Antibody Fv variants against transcription elongation factor SPT4

The target was transcription elongation factor SPT4 from Mycosphaerellales, possibly a single domain of it. The site combined its N-terminal loop, a nearby strand and helix, and a few residues from farther along the chain. All structures and binding outcomes were computed predictions, and none was measured.

Target sequence: MSGVPRGLRACLVCAFVQPYTKWSRSGCPNCEDFLEMKNSSDTIGDCTSEVFEGLVTVNDTSTGWVSRWLRISGFVPGVYATKVNGVLPEEYVAAAENAGIQYIPRDGSGNEDDV

Starting Fv: VH: EVQLVESGGGLVQPGGSLRLSCAASGFTFSDFRMNWVRQAPGKGLEWVGEIKKKARSYTTHYAESVKGRFTISRDDSKNSLYLQMNSLKTEDTAVYYCARDFVGGFGAPPDDFGKDPWGQGTTVTVSS VL: DIVMTQTPLSLSVTPGQPASISCKSSQSLLDFFGVTSLNWVLQKPGQSPQRLIYELSNRVSGVPDRFSGSGSGTDFTLKISRVEAEDVGVYYCMQDLYTITFGQGTKLEIK

Predicted starting complex, target first:
């Protein structure tokens, strides 16, 4: 589509959106401590998705209900997707939980458990 | 070894139609966007269009010079890329290459940029 | 489509001398993320094209440091600090911001 650059991916954990080369050079601005995407094409492929929707530019994530609705409170200001489709591999779910982050899928299934 | 082999080229009259095929091997074809690029005799490279992967709904984009006349499709089960060319004009005469995506930020690590495989090409001649 | 215009279309250079190729785009290639989607591609005689520079100024791994890219949102330059015999071929600027378009190509020859 005109107006959307090629090569964007969204983090499956935090929904941050940036081009692949920024994922490779800098990793995830919010999740790098436990995902370790920098310089790893395999990890970037596993932990980000090219299928996302609802791009929102957020200048301040420290307070406010917009940040709570998007579940990005305290994250780095930037562009976020409201929905990210993809499956985070179990090893990265565990890495996030070991870092104190509860992983909730951003594909619209995060508030429902299939018991 | 990564390979792309184009076929289906030939001589066709103006206003005619032709379908090109590209057989891929040596990589997981379904993981990549694919492009058609052509090169007229003695001229430079011209991008024809792209087709995205299944996760992006196989969305296509075309150069203005071919929009409405050419259709790109793919069959991931056969590792094959296709170009349907209709209403052919003499200016469509070229060698047609299929290529794995040039965009380095899509599915390729930074150190593989510019290493996208190309086929050897298939020649299309549009002449009376 | 974004139109890419190269100058010169042909360049003849004595080995060891510098070369410079200019490229202009019909609209800015700088996106909101601060990325300039301008690439330089070389097609050596009888070979597949190879990317030399991506995102304005980044060299692809294995490309000699005598190649450098620079520019702004619409005006771009590829420089070769010392041309070698292996550098012969046709150089294209290529934008990949939304779609893909190539410049006309610049044929580099050795005098």

Numbering is sequential along each chain. Binder residues are marked VH or VL, and unmarked residues belong to the target. Each design was made from and compared with the baseline, the best design up to that point.

The VL N58I and VL L97S variant was predicted to bind far less avidly than the baseline. VL Leu97, in CDR-L3, had rested against target Pro5 and shared a backbone hydrogen bond with Arg6, while VL Asn58, in CDR-L2, only grazed Arg25. Losing the leucine seemed the likelier cause, but the variant could not be placed reliably.

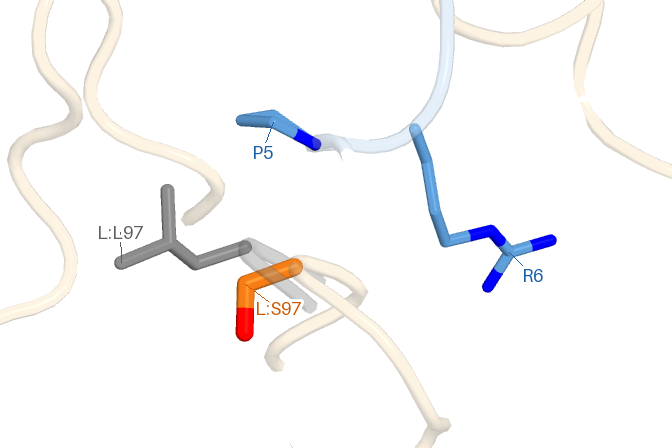
VL L97S beside target Pro5 and Arg6, with the old side chain gray, the new one orange and target residues blue. In every panel, a dashed line is a polar contact in that particular model; some don't hold up in repeat predictions, and the text doesn't count them.

For predicted binding, VH D101W with VL I100D was harmful. Target Arg6 had formed a salt bridge with VH Asp101 in CDR-H3 and lain against VL Ile100 in CDR-L3. No dependable pose emerged, but moving the acid and adding a bulky ring plausibly disrupted the arginine's surroundings.

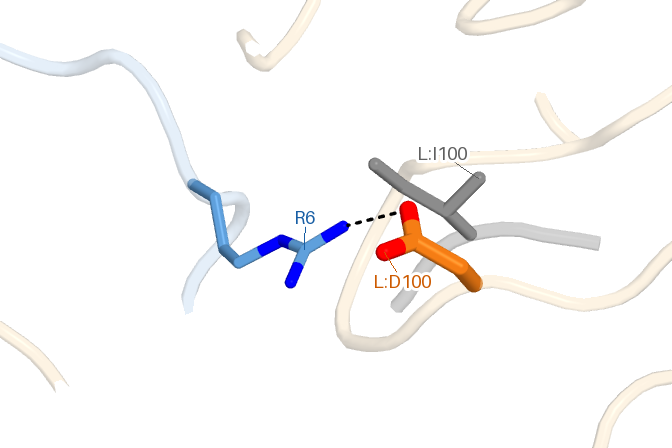
VL I100D beside target Arg6.

Modeled affinity following VH P110E and VH F113Y turned out lower. In CDR-H3, VH Pro110 had contacted target Tyr20, and VH Phe113 had contacted Thr21. Replacing a rigid proline may have loosened the loop, although the new pose was too uncertain to tell.

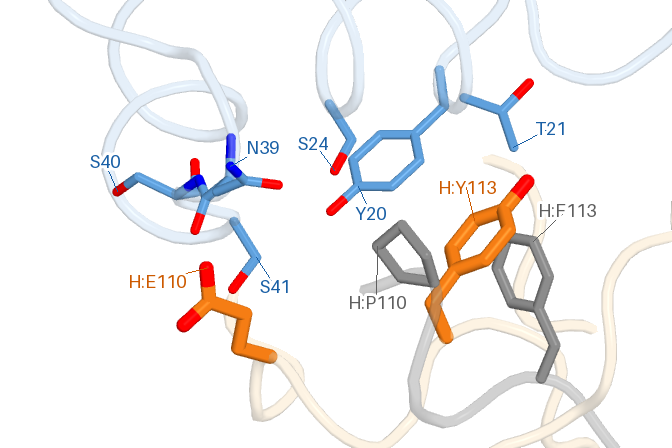
VH P110E and VH F113Y laid onto the earlier pose, near target Tyr20, Thr21 and Ser24.

When VH R56K and VH F106V were introduced, the computed verdict was improvement. In CDR-H2, VH Lys56 kept the arginine's contact with target Glu50 and added a hydrogen bond to its backbone. In CDR-H3, VH Val106 traded the phenylalanine's Glu50 contact for Arg9 and made a backbone hydrogen bond to Tyr20. VH Phe113 also reached Tyr20 and Ser24, and VL Asp96 formed a salt bridge with Arg6, suggesting that the interface had resettled. Both changes entered the baseline.

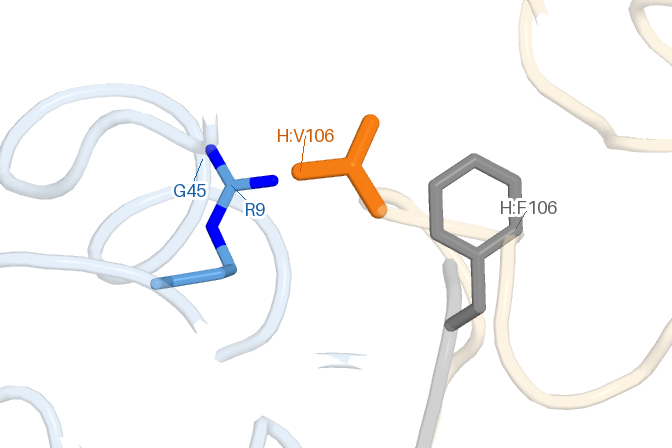
VH F106V near target Arg9 and Gly45, with the old binder laid onto the new pose.

For the VH K56L variant, predicted binding improved. Leucine gave up the hydrogen bond but stayed against target Glu50. Nonpolar contact from a less flexible side chain apparently served better here than lysine's charge. The change was kept.

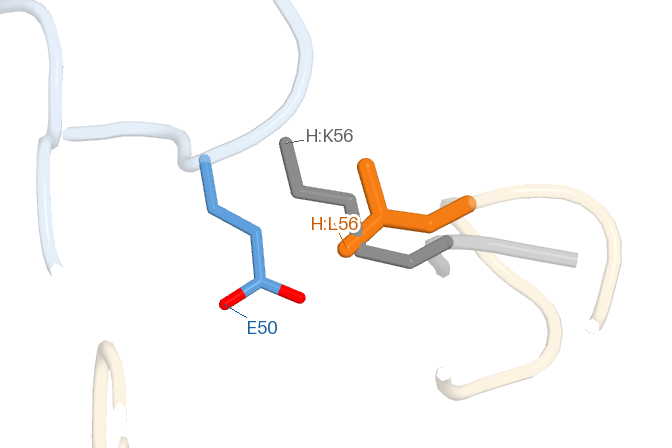
VH K56L beside target Glu50.

The VL D96E and VL L97G variant was expected to bind far less avidly than the baseline. Either acid at VL position 96 only brushed target Arg6. VL Gly97 retained a backbone hydrogen bond to Arg6, but both it and VL Tyr98 lost Pro5. New contacts from VL Phe33 to Pro5 and VL Val35 to Lys22 apparently could not make up for the looser CDR-L3 fit.

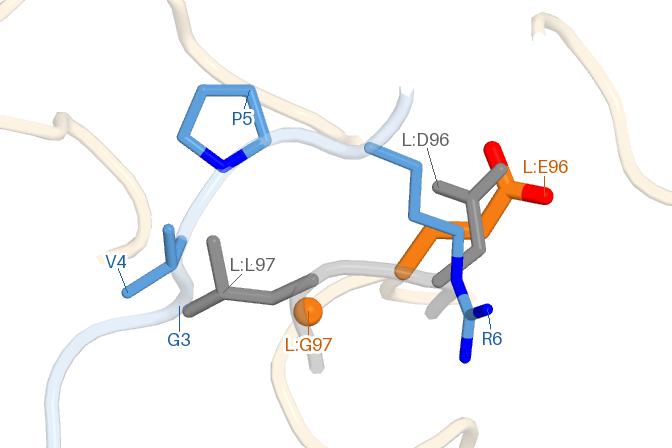
VL L97G and VL D96E beside target Gly3, Val4, Pro5 and Arg6.

For modeled binding, VH L56K with VH V103Y was very harmful. The less favored lysine returned, along with its hydrogen bond to target Glu50. In CDR-H3, VH Tyr103 extended the valine's Arg6 contact to Gly7, but VH Ala108 lost its backbone hydrogen bond to Tyr20 and VH Phe113 lost Ser24. The larger ring may have added to the cost by displacing the loop.

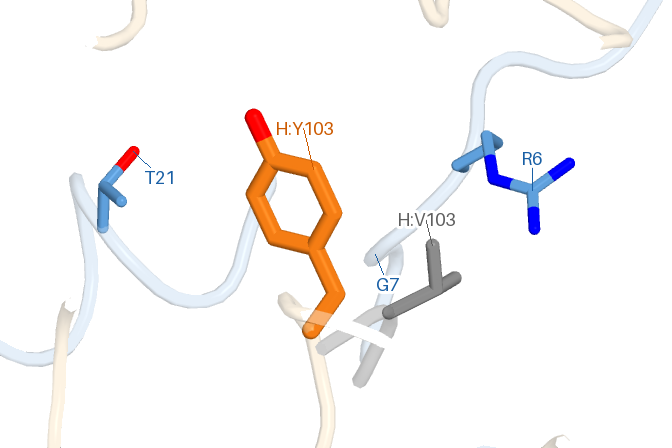
VH V103Y near target Arg6, Gly7 and Thr21.

Predicted affinity following VH F102R turned out lower. Neither residue at this CDR-H3 position touched the target consistently. However, the VH Ala108 hydrogen bond moved from target Tyr20 to Ser41, and VL Glu55 lost its salt bridge with Arg25. The phenylalanine may therefore have supported the loop's shape from behind.

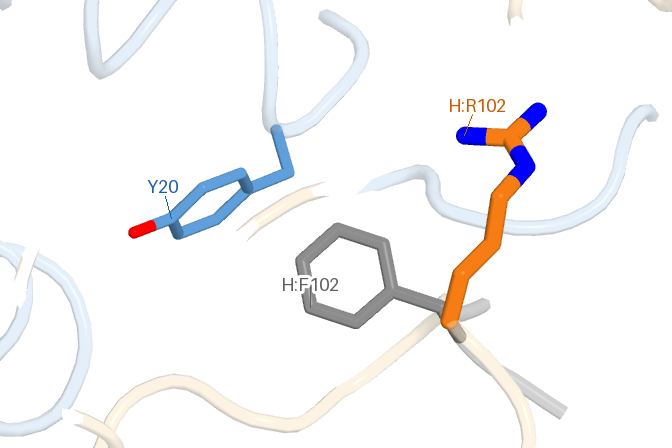
VH F102R near target Tyr20.

With VH G107Q and VH F113H introduced, the modeled verdict was impairment. VH Phe113 had covered target Tyr20, Thr21 and Ser24, whereas the smaller, more polar histidine made no lasting contact. VH Gly107 had skimmed Tyr20 and Ser41, and glutamine merely skimmed Glu50. The Tyr20 hydrogen bond and Arg25 salt bridge also disappeared, consistent with a poorer fit along the helix.

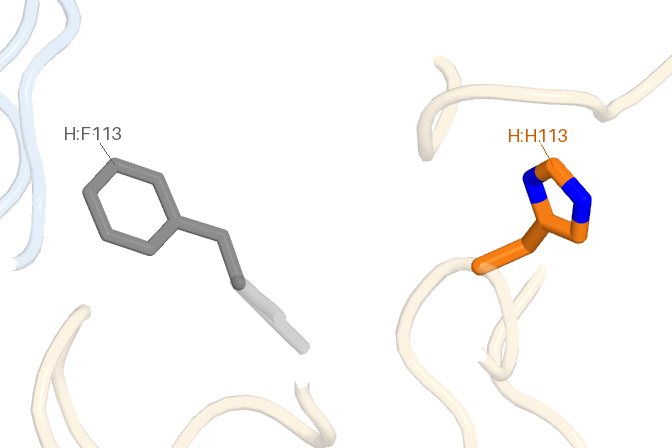
VH F113H, with the old binder laid onto the new pose and no target residue near enough to draw.

For the VH D111E variant, predicted binding persisted about unchanged. Neither acid at this CDR-H3 position steadily engaged the target, so the extra methylene presumably mattered little. VH His61 gained a contact with target Met1, but the change was not carried forward.

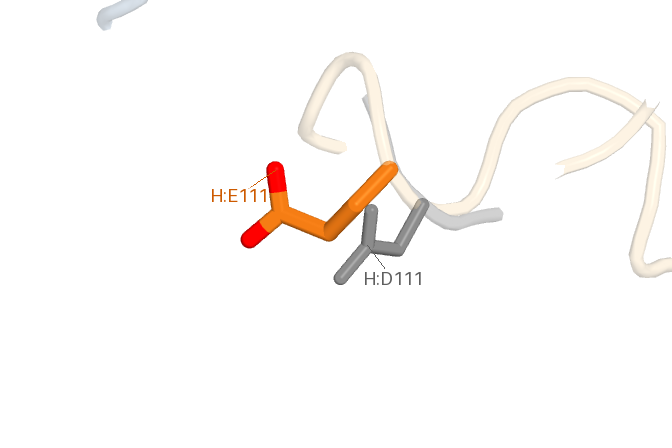
VH D111E, with no target residue near enough to draw.

The VL I100R variant was predicted to bind less avidly than the baseline. A glancing isoleucine contact with target Arg6 became a close approach between two positive charges. Repulsion was a plausible cause, and the effects reached CDR-H3: VH Val103 lost Arg6, VH Ala108 lost its bond to Tyr20, and VH Phe113 lost Ser24.

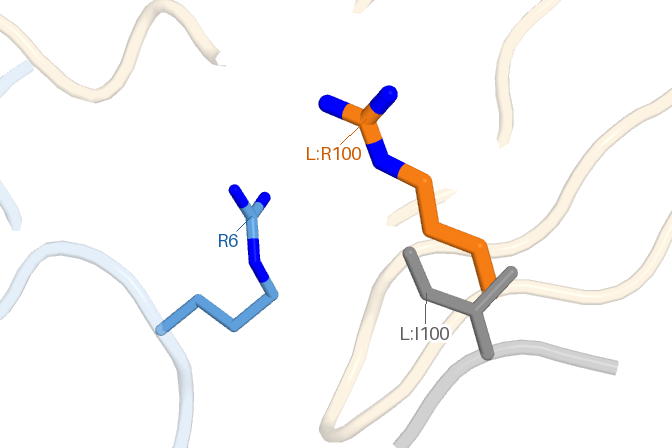
VL I100R beside target Arg6.

For computed binding, VL D31S with VL F32I was beneficial. In CDR-L1, VL Ser31 touched target Pro5 more lightly than aspartate had, and VL Ile32 kept the phenylalanine's contact with Val79 while dropping Thr57. Their neighbor VL Phe33 gained Pro5, so the smaller side chains may have let its ring settle more fully. Both changes joined the baseline, with their separate contributions unknown.

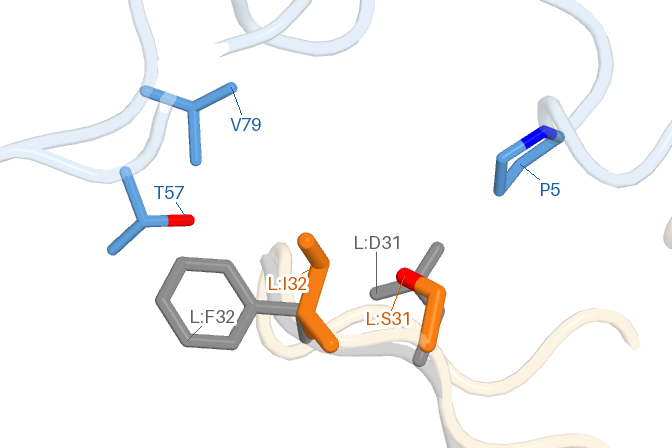
VL F32I and VL D31S near target Pro5, Thr57 and Val79.

Expected affinity following VH K53R and VH F113Y turned out about unchanged. In CDR-H2, VH Arg53 preserved the lysine's salt bridge with target Glu50 and its closeness to the like-charged Arg9. VH Tyr113 held Tyr20 and Thr21 but not Ser24. The VH Ala108 hydrogen bond shifted from Tyr20 to Ser41, and VL Tyr54 lost its bond to Arg25. Conserving the charge and ring seemed sufficient, and the baseline stood.

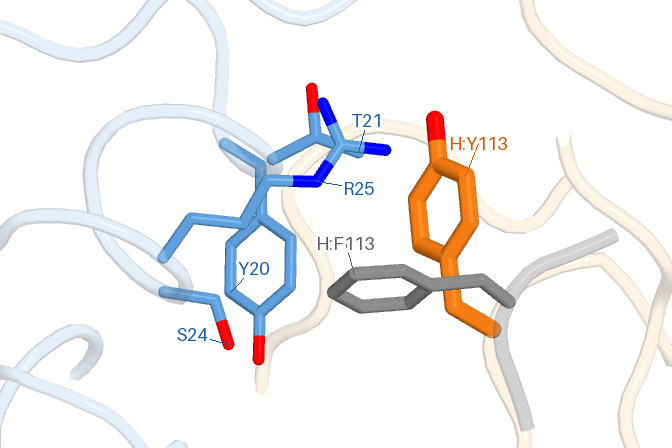
VH F113Y near target Tyr20, Thr21, Ser24 and Arg25.

When VL F33Y and VL L97W were introduced, the predicted verdict was severe impairment. VL Tyr33 occupied the same largely nonpolar patch of target Pro5, Leu8, Val17, Gln18, Pro19 and Val79, but lost the backbone hydrogen bond to Lys22. VL Trp97 kept the leucine's contacts, while VL Tyr98 lost Val4 and Pro5, and VL Ile100 lost Arg6. Burying a hydroxyl, crowding CDR-L3, or both could have been responsible.

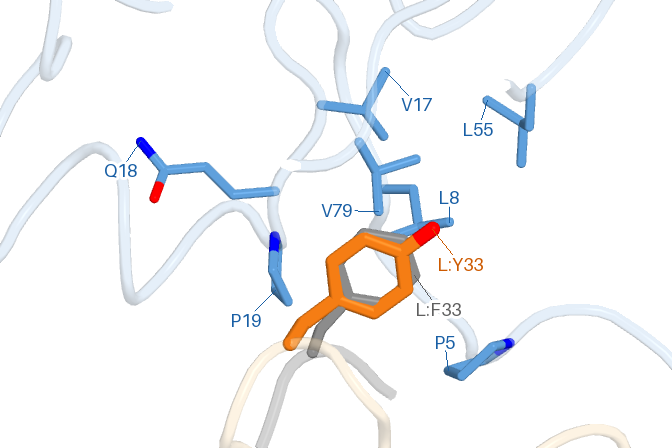
VL F33Y among target Pro5, Leu8, Val17, Gln18, Pro19 and Val79.

For the VH G107R and VL Y54V variant, modeled binding deteriorated. Where glycine had made only faint contacts, VH Arg107 bonded to the backbone of target Gly45 and formed a salt bridge with Asp46. In the framework, however, VL Val54 could not replace the tyrosine's hydrogen bond to Arg25. VH Ala108 also lost Tyr20 and VH Phe113 lost Ser24, so losses along the helix seemingly outweighed the gains.

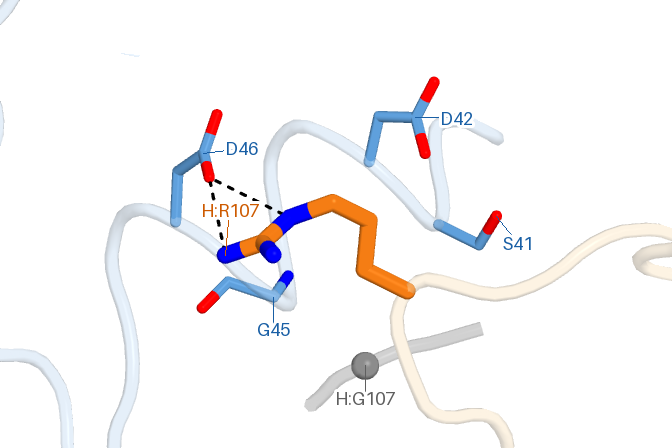
VH G107R near target Ser41, Asp42, Gly45 and Asp46, with the old binder laid onto the new pose.

The VH L56D and VH F113M variant was expected to bind less avidly than the baseline. VH Leu56 had lain against target Glu50 and Val51, whereas aspartate brought a like charge beside Glu50. VH Met113 kept Tyr20 and Thr21 but lost Ser24. Hydrogen bonds to Tyr20 and Arg25 also went, but similar losses had been tolerated with VH K53R and VH F113Y, making repulsion the likelier explanation.

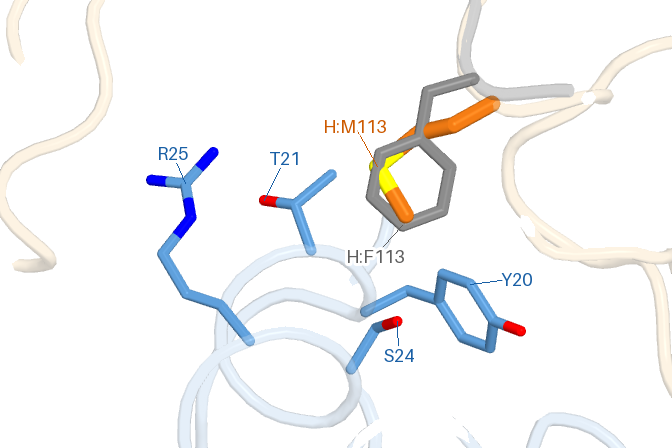
VH F113M near target Tyr20, Thr21, Ser24 and Arg25.

For predicted binding, VH K53S with VL V35I was essentially inconsequential. VH Ser53 replaced the salt bridge to target Glu50 with a hydrogen bond, a loss perhaps offset by removing the charge near Arg9 and by a new VH Ala55 contact with Glu50. In CDR-L1, VL Ile35 met Pro19 and Lys22 as valine had. Neither change was kept.

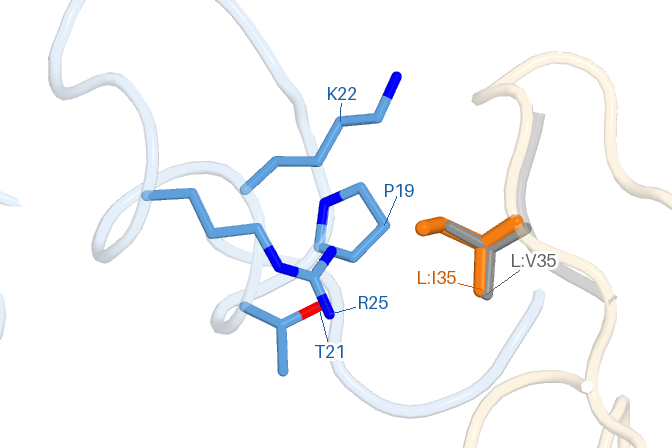
VL V35I near target Pro19, Thr21, Lys22 and Arg25.

The best design overall carried VH R56L, VH F106V, VL D31S and VL F32I. It was predicted to bind far better than the starting Fv, with moderate confidence in its modeled interface.

Final Fv: VH: EVQLVESGGGLVQPGGSLRLSCAASGFTFSDFRMNWVRQAPGKGLEWVGEIKKKALSYTTHYAESVKGRFTISRDDSKNSLYLQMNSLKTEDTAVYYCARDFVGGVGAPPDDFGKDPWGQGTTVTVSS VL: DIVMTQTPLSLSVTPGQPASISCKSSQSLLSIFGVTSLNWVLQKPGQSPQRLIYELSNRVSGVPDRFSGSGSGTDFTLKISRVEAEDVGVYYCMQDLYTITFGQGTKLEIK

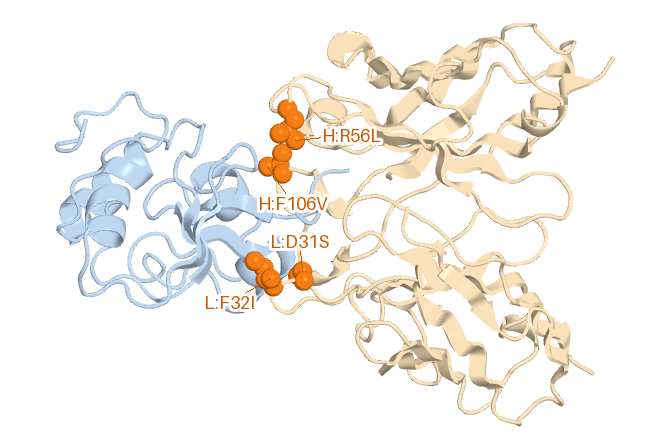
The final complex, with the target pale blue, the binder pale orange and side chains that differ from the start as orange spheres.

The predictions favored a binder that enclosed the target's N-terminal loop. Target Arg6 was held by the acids VH Glu50 and VH Asp101 and flanked by nonpolar VH Val103 and VL Ile100, while VL Leu97 and VL Tyr98 covered Pro5. VL Phe33 filled the adjoining nonpolar patch, best with serine and isoleucine before it. Along the helix, the favored arrangement had a six-membered aromatic ring at VH 113, the VH Ala108 backbone bonded to Tyr20, and VL Tyr54 and VL Glu55 engaging Arg25. Leucine was preferred at VH 56, alongside valine at VH 106, while VH 53, VH 111 and VL 35 tolerated the alternatives tried.

The predictions disfavored positive charge at VL 100, charged side chains at VH 56, and arginine in place of VH Phe102. On the weaker evidence of paired changes, they also argued against shrinking or enlarging VL Leu97, adding a hydroxyl to VL Phe33, and putting bulky residues at VH 101, VH 103 or VH 107.